Scientist: The starting design is a 76-residue minibinder against the bacterial large ribosomal subunit protein uL23.

The target sequence is: MEHNDIIIAPVLTEKSSSLREEGKYVFRVDSRATKIQIKEAVAKLFNVKVEKCTVMNVEGKMRRVRYRAGKTSGWKKAIVKLAAGQSIKIFEGA

The starting binder is: SNEEVEEIVDQTLYNVQGFSDRTQISIIRWLIQWLLSKLRAAAGGPASRRRFLRRLIRRARRRLRRAIRRYRAQQQ

Here is the predicted structure of the unmutated complex.
């Protein structure tokens, strides 16, 4: 059995950069993770207070293989809103 | 300040230990990118600041290598 693998990776794109200005941070999370598990994991990992967590499924990427398109596995995205005055410093630029 | 940067590094590396090797790898990689950004911003500044940042980067890279080794061992 794997360790608790709730948070897989941060999602650090230009769109997610705009969300960080609103105190919202985006993560790729385990497909089995609940909102409660994600909130607890973010709070523990970054020592922050989490106000809200929204989850959504992201559809896999289309890949072109000779005579047909195929789709990679999808993944689960979480948008985590921190309480006012909170931030995750390593995700904010210099 | 150097103290603020070091505190963030210390806290991140401490907290990540409670998570899987896959999560540790992902977070430590980003910590290193954040430190490299700080090092780039320190260009033209005091050599002592650059040496300090490079020391932190080496520390984070050692932790990353250990996490990667553990993760790869689990693949067998």
């Amino acid at each position: 059995m794997e360790h608790n693998d709730i948070i897989i990776a941060p999602v650090l794109t230009e769109k997610s950069s705009s969300l960080r200005e609103e105190g919202k941070y985006v993560f790729r999370v385990d497909s089995r993770a609940t909102k409660i598990q994600i909130k607890e994991a973010v709070a523990k990992l970054f020592n922050v207070k989490v106000e809200k967590c929204t989850v959504m499924n992201v559809e896999g990427k289309m890949r072109r293989v000779r005579y047909r398109a195929g789709k990679t596995s999808g993944w689960k995205k979480a948008i985590v809103k921190l309480a006012a005055g909170q931030s995750i410093k390593i995700f904010e630029g210099a | 300040s150097n103290e603020e940067v070091e505190e963030i590094v210390d806290q991140t590396l401490y907290n990540v230990q409670g998570f899987s090797d896959r999560t540790q790898i992902s977070i430590i990689r980003w910590l290193i990118q954040w430190l490299l950004s700080k090092l780039r911003a320190a260009a033209g500044g005091p050599a002592s600041r650059r040496r300090f940042l490079r020391r932190l980067i080496r520390r984070a890279r050692r932790r990353l290598r250990r996490a990667i080794r553990r993760y790869r061992a689990q693949q067998q």

How does it sit?

Colleague: The structures and binding effects I describe are all model predictions, not experimental findings. On the binder's first helix, Ile8 rests against target Lys89, while Gln11, Asn15 and Val16 gather around target Leu45 and Asn47. Binder Phe19 reaches from a loop to target Ala41 and Leu45. Along the second helix, Arg22, Thr23, Ser26 and Ile27 follow the target from Ile7 to Pro10, and binder Trp30 and Trp34 meet the region around target Ile90.

Scientist: Take each step against the parent, the best design so far. What does N15D do?

Colleague: Predicted binding is far weaker. Binder Asn15 lies against target Leu45, hydrogen bonding to its backbone and to target Asn47. With aspartate, no reliable bound arrangement emerges. Aspartate is charged and lacks the amide's hydrogen bond donor, so it probably suits that backbone poorly.

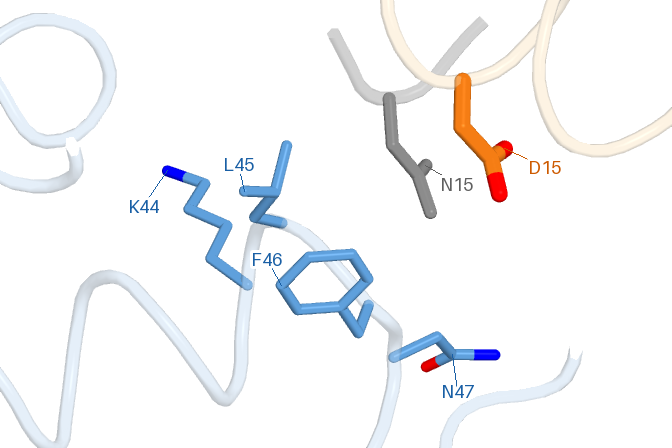
N15D beside target Leu45 and Asn47, with the old side chain gray, the new one orange and target residues blue. Dashes in these pictures mark polar contacts in a single prediction; a bond that most other predictions lack is treated as absent in the text.

Scientist: And R22F, on the second helix?

Colleague: It ranks worse. Both side chains lean on target Ile8, so that contact doesn't explain the difference. Target Asp5 is nearby, and losing a positive charge beside it may be the cost.

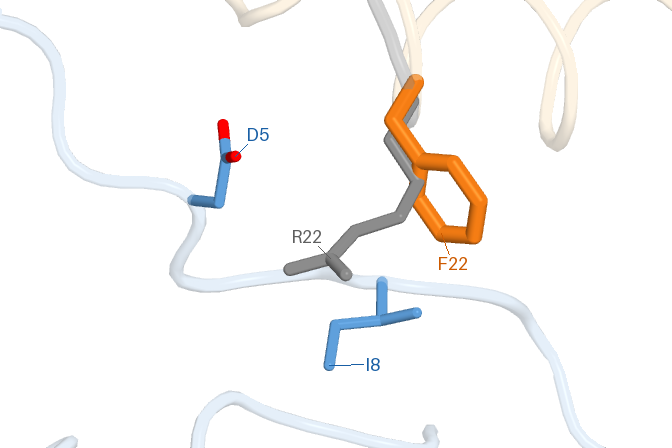
R22F with target Asp5 and Ile8.

Scientist: How does Q11H fare on the first helix?

Colleague: Predicted binding is weaker. Binder Gln11 rests against target Asn47, whereas histidine makes no lasting contact. The flexible glutamine may reach that loop more easily than a rigid ring does.

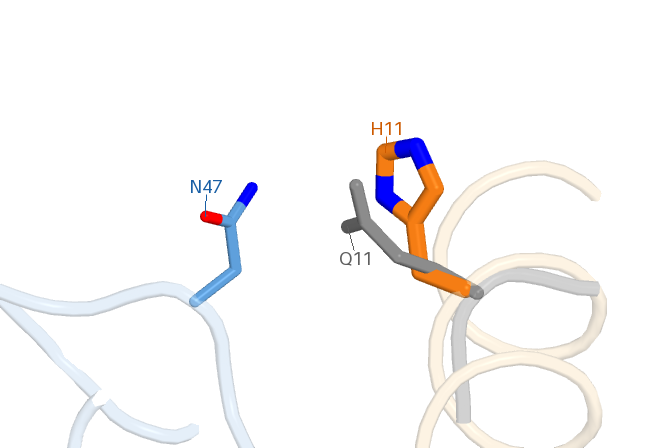
Q11H with target Asn47.

Scientist: What about F19M, in the loop?

Colleague: That ranks far worse. Binder Phe19 covers Ala41 and Leu45 on a target helix, and with methionine the binder's placement becomes uncertain. Both side chains are hydrophobic, which suggests this patch needs the broad, flat ring.

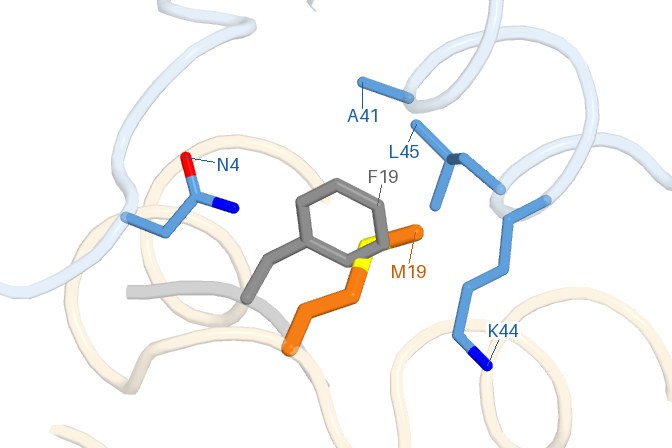
F19M with target Asn4, Ala41, Lys44 and Leu45.

Scientist: What happens with W34Y, on the second helix?

Colleague: Predicted binding is stronger, and this becomes the parent. Binder Trp34 touches target Ile90 and hydrogen bonds to the backbone of target Lys89 and Glu92. Tyrosine keeps only the Ile90 contact, so the contacts alone don't account for the gain. Perhaps a smaller ring with a polar tip fits more comfortably.

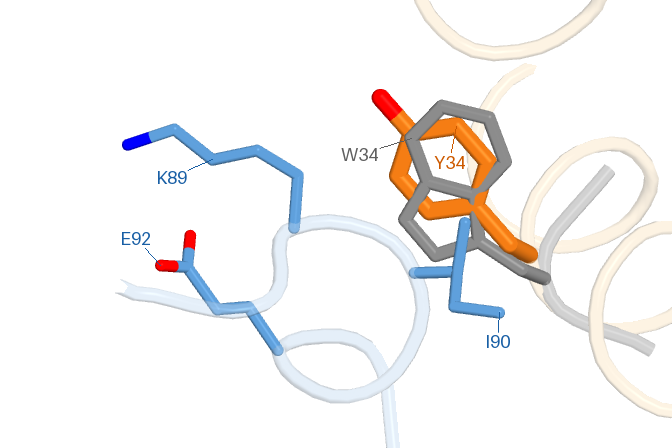
W34Y with target Lys89, Ile90 and Glu92.

Scientist: And T23W, near the start of that helix?

Colleague: It ranks far worse. Binder Thr23 hydrogen bonds to the backbone of target Ile7, while the tryptophan variant has no dependable docking position. The likely trouble is losing the hydroxyl and forcing a large ring in where the chains approach closely.

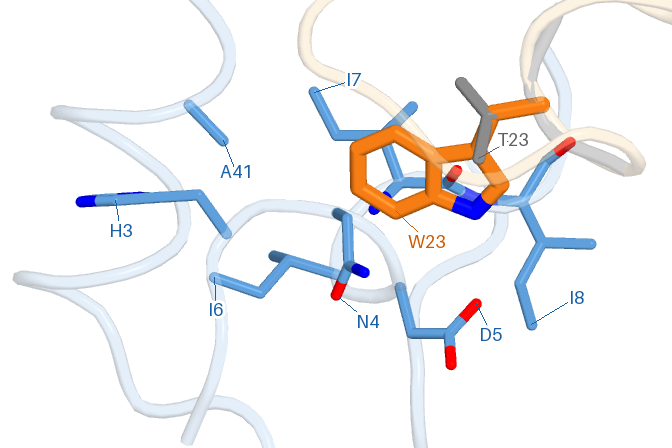
T23W laid onto the parent's pose, with target residues including Asp5, Ile7 and Ala41.

Scientist: What does Q74E do on the third helix?

Colleague: Predicted binding is essentially unchanged, so the parent keeps Gln74. Neither side chain holds a contact with the target. Elsewhere, binder Arg22 comes near the similarly charged target Arg28, with no evident net penalty.

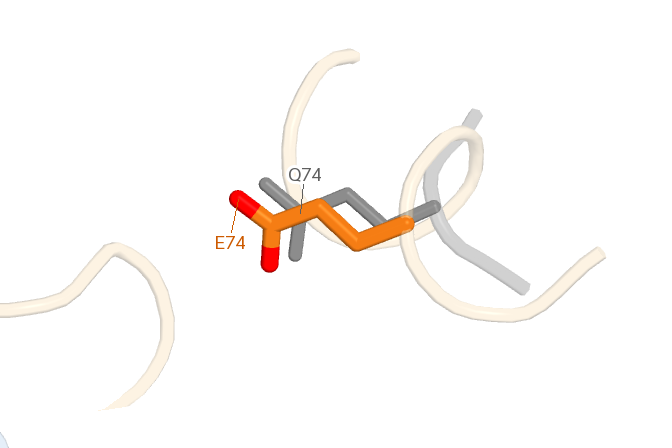
Q74E, with no target residue close enough to draw.

Scientist: Back on the second helix, how does Y34K compare?

Colleague: Far worse than the parent. Binder Tyr34 lies against target Ile90, but with lysine the complex can't be modelled with confidence. A flexible, charged chain is probably a poor substitute for a ring on that hydrophobic side chain, especially near target Lys89.

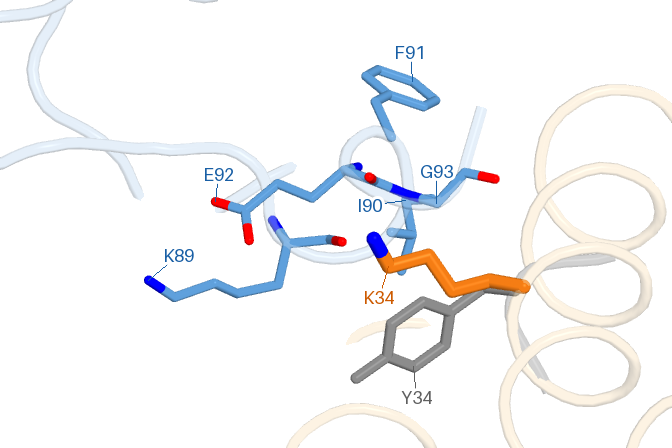
Y34K laid onto the parent's pose, with target Lys89 through Gly93.

Scientist: And the step to N15F, on the first helix?

Colleague: Predicted binding is much weaker, with no well-defined binding mode. Phenylalanine cannot replace the hydrogen bond from binder Asn15 to the backbone of target Leu45, and it adds bulk. Together with the aspartate result, this suggests a need for a compact hydrogen bond donor.

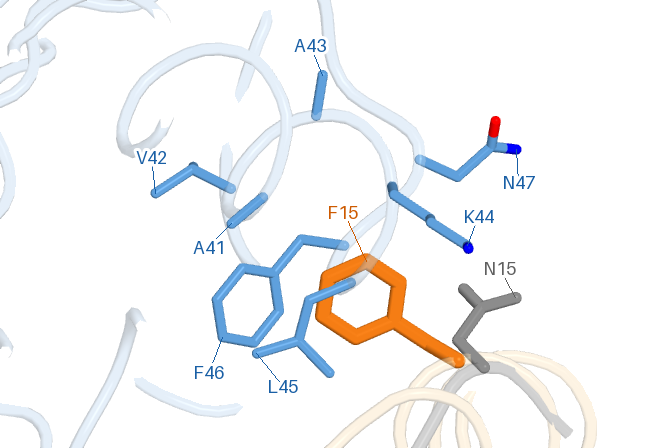
N15F laid onto the parent's pose, with target Ala41 through Asn47.

Scientist: What about I8T, earlier in that helix?

Colleague: It ranks better and is carried forward alongside Tyr34. Binder Ile8 presses against target Lys89, whereas threonine only grazes target Lys89 and Ile90. No new bond explains the gain, though a smaller, polar side chain may be easier to accommodate beside a charged lysine.

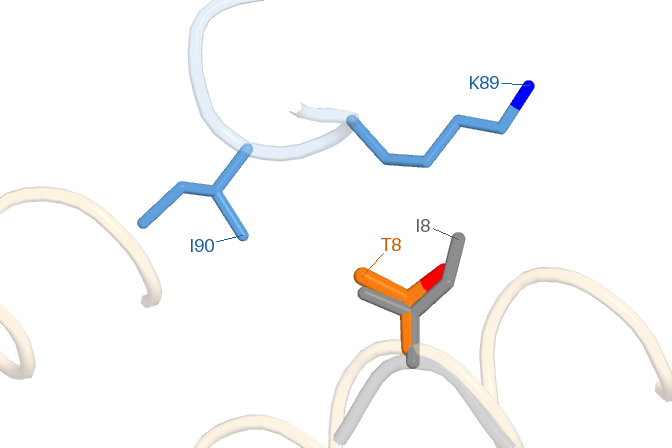
I8T with target Lys89 and Ile90.

Scientist: How does W30L fare, in the middle of the second helix?

Colleague: Predicted binding is far stronger, and Leu30 joins the parent. Just before this edit, binder Trp30 contacts target Pro10, Leu12 and Phe91. Leucine keeps those and also reaches target Ile90, which tryptophan touches in the starting design. I infer that a compact, branched side chain settles into this hydrophobic pocket better than a wide ring.

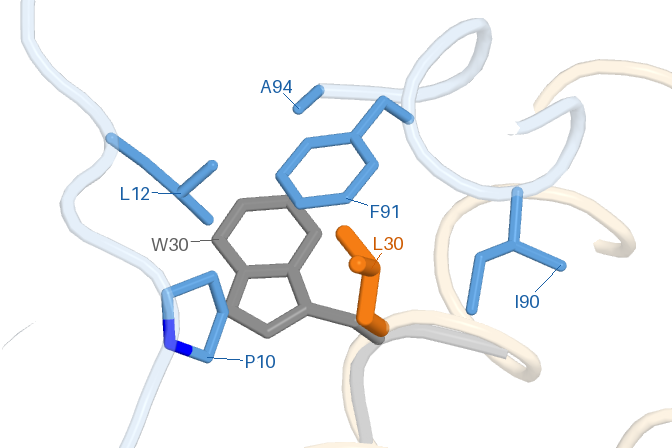
W30L with target Pro10, Leu12, Ile90 and Phe91.

Scientist: And L30D at the same position?

Colleague: It ranks far worse. Binder Leu30 sits among nonpolar target side chains, and aspartate leaves the binder without a convincing placement. The two are similar in shape, so the likely cost is stripping water from a charge to bury it there.

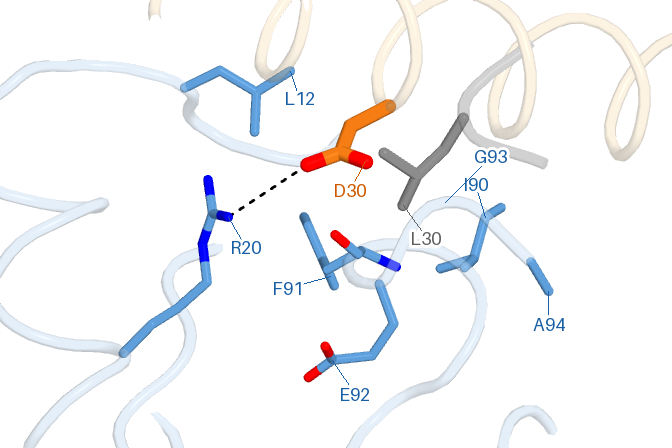
L30D with target residues including Leu12, Ile90 and Phe91.

Scientist: What does Q33I do, a turn further along?

Colleague: The ranking is about level, and the edit isn't kept. Binder Gln33 brushes target Leu12 and Gly93, while isoleucine sits more firmly on Gly93. That contact at the pocket's rim seems to add little.

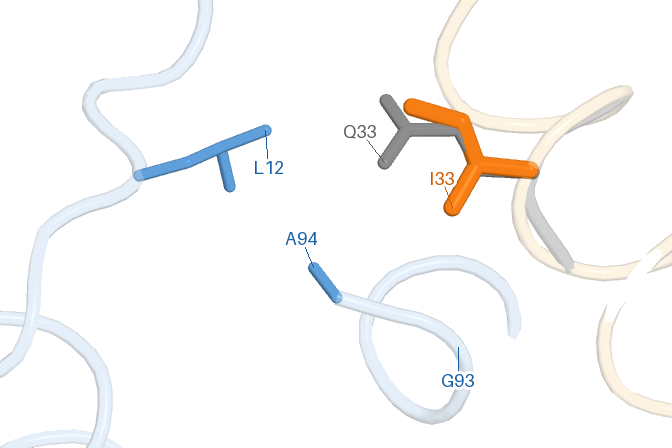
Q33I with target Leu12, Gly93 and Ala94.

Scientist: How about L30F?

Colleague: Predicted binding is far weaker. Phenylalanine touches target Pro10, Leu12, Ile90 and Phe91 just as leucine does, and binder Ile27 gains a contact with target Pro10. However, binder Ser20 loses touch with target Asp5, and binder Ser26 loses its hydrogen bond to the backbone of target Ile8. The larger ring may shift the helix and disturb those distant contacts, which would also fit leucine's advantage over tryptophan.

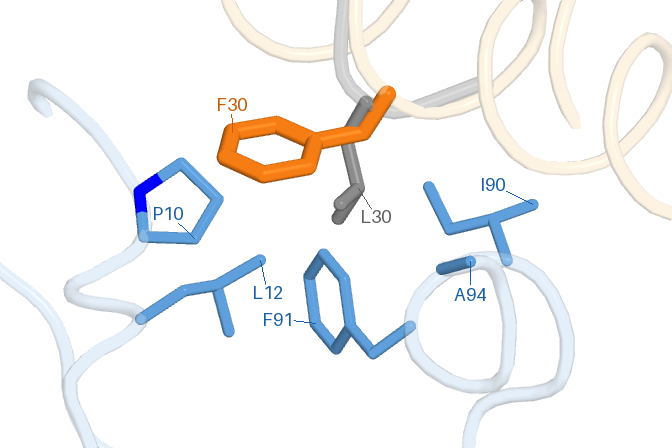
L30F with target Pro10, Leu12, Ile90 and Phe91.

Scientist: What comes of Q33H?

Colleague: Predicted binding is about the same, so binder Gln33 stays. Glutamine lightly touches target Leu12 and Gly93, and histidine only skims Gly93. As with isoleucine, the position appears tolerant.

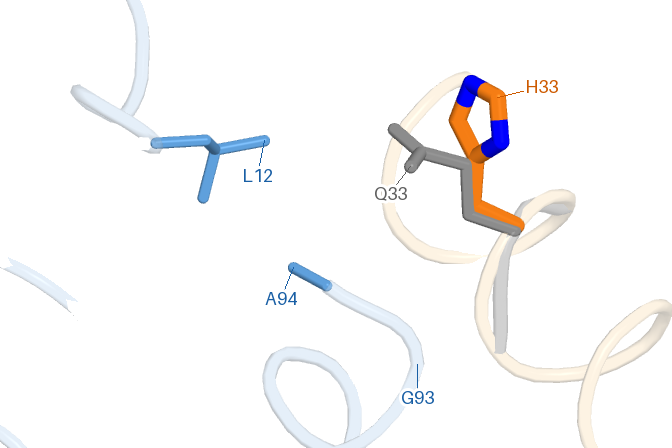
Q33H with target Leu12, Gly93 and Ala94.

Scientist: And I27V, also on the second helix?

Colleague: It ranks on a par with the parent, which keeps Ile27. Both side chains nestle against target Leu45 and Phe46. Valine is a carbon smaller but still branched and hydrophobic, which is apparently enough.

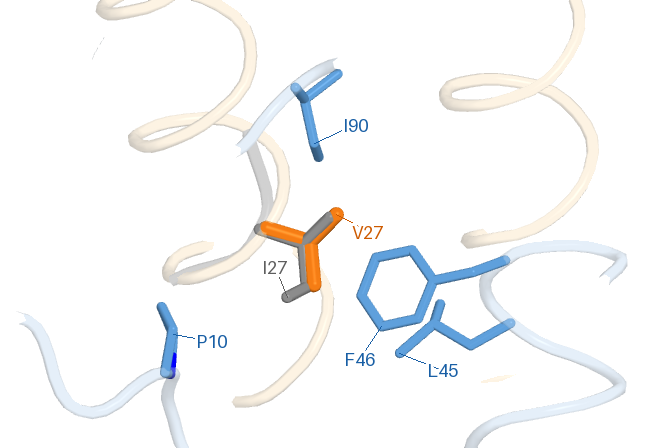
I27V with target Pro10, Leu45, Phe46 and Ile90.

Scientist: Where does the step to Y34Q land?

Colleague: It ranks worse. In this parent, binder Tyr34 lies across target Lys89 and Ile90. Glutamine contacts target Ile90 and Gly93 instead, and the salt bridge from binder Lys38 to target Glu92 disappears. The ring may help hold this stretch of helix where that charge pair can form.

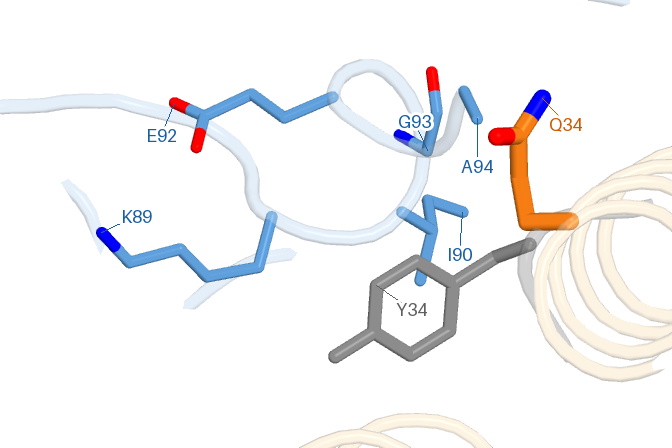
Y34Q with target Lys89, Ile90, Glu92 and Gly93.

Scientist: And Y34F?

Colleague: Predicted binding is far weaker. Where tyrosine rests on target Lys89 and Ile90, phenylalanine yields no trustworthy bound structure. Only the hydroxyl is removed, so the polar tip seems to matter. Tyrosine shows no hydrogen bond to the target, though, and the contacts leave the reason open.

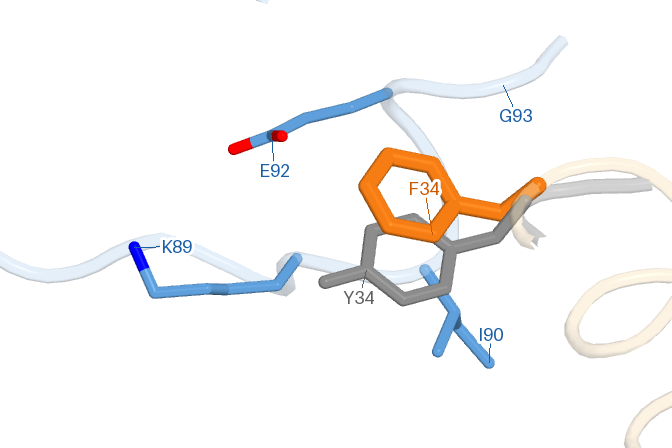
Y34F laid onto the parent's pose, with target Lys89, Ile90, Glu92 and Gly93.

Scientist: Which design ranks best overall?

Colleague: The one carrying I8T, W30L and W34Y. It ranks far better than the start, and its interface is predicted with confidence.

Its sequence is: SNEEVEETVDQTLYNVQGFSDRTQISIIRLLIQYLLSKLRAAAGGPASRRRFLRRLIRRARRRLRRAIRRYRAQQQ

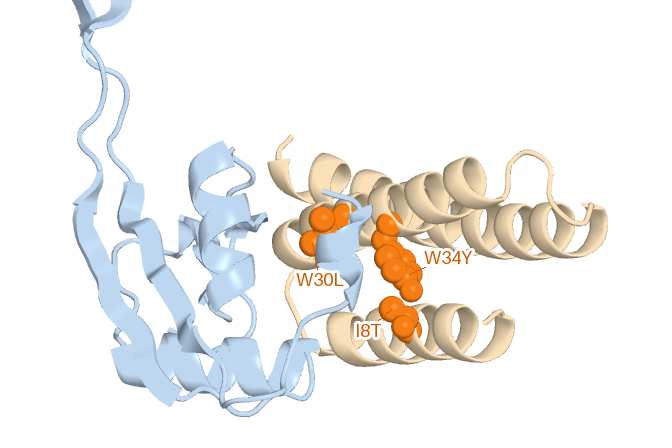
The final complex, with the target pale blue, the binder pale orange and the side chains from I8T, W30L and W34Y as orange spheres.

Scientist: So what does this target want from a binder?

Colleague: The predictions favor hydrophobic side chains of well-matched size at the center. Binder Leu30 fills the pocket formed by target Pro10, Leu12, Ile90 and Phe91. Isoleucine or valine at binder position 27 covers target Leu45 and Phe46, and binder Phe19 lays its ring over target Ala41, Lys44 and Leu45. At binder position 34, tyrosine is the favored partner for target Lys89 and Ile90.

Around that center, they favor small polar side chains that meet the target's backbone: binder Asn15 with target Leu45, binder Thr23 with target Ile7, and binder Ser26 with target Ile8. Binder Ser20 adds hydrogen bonds to target Asn4 and Asp5. At the edges, binder Arg22 forms salt bridges with target Asp5 and Asp30, binder Glu4 with target Lys89, and binder Lys38 with target Glu92. The roles of binder Glu4, Ser20, Ser26 and Lys38 rest on modelled contacts, since no edit tests them directly. Threonine is preferred to isoleucine at binder position 8, while positions 33 and 74 tolerate the edits tried.

On the binder, the predictions argue against a negative charge or an aromatic ring at 30, a bulky ring at 23, and losing the donor at 15. They also disfavor giving up the glutamine at 11, the ring at 19, the arginine at 22, or either the ring or the hydroxyl of Tyr34.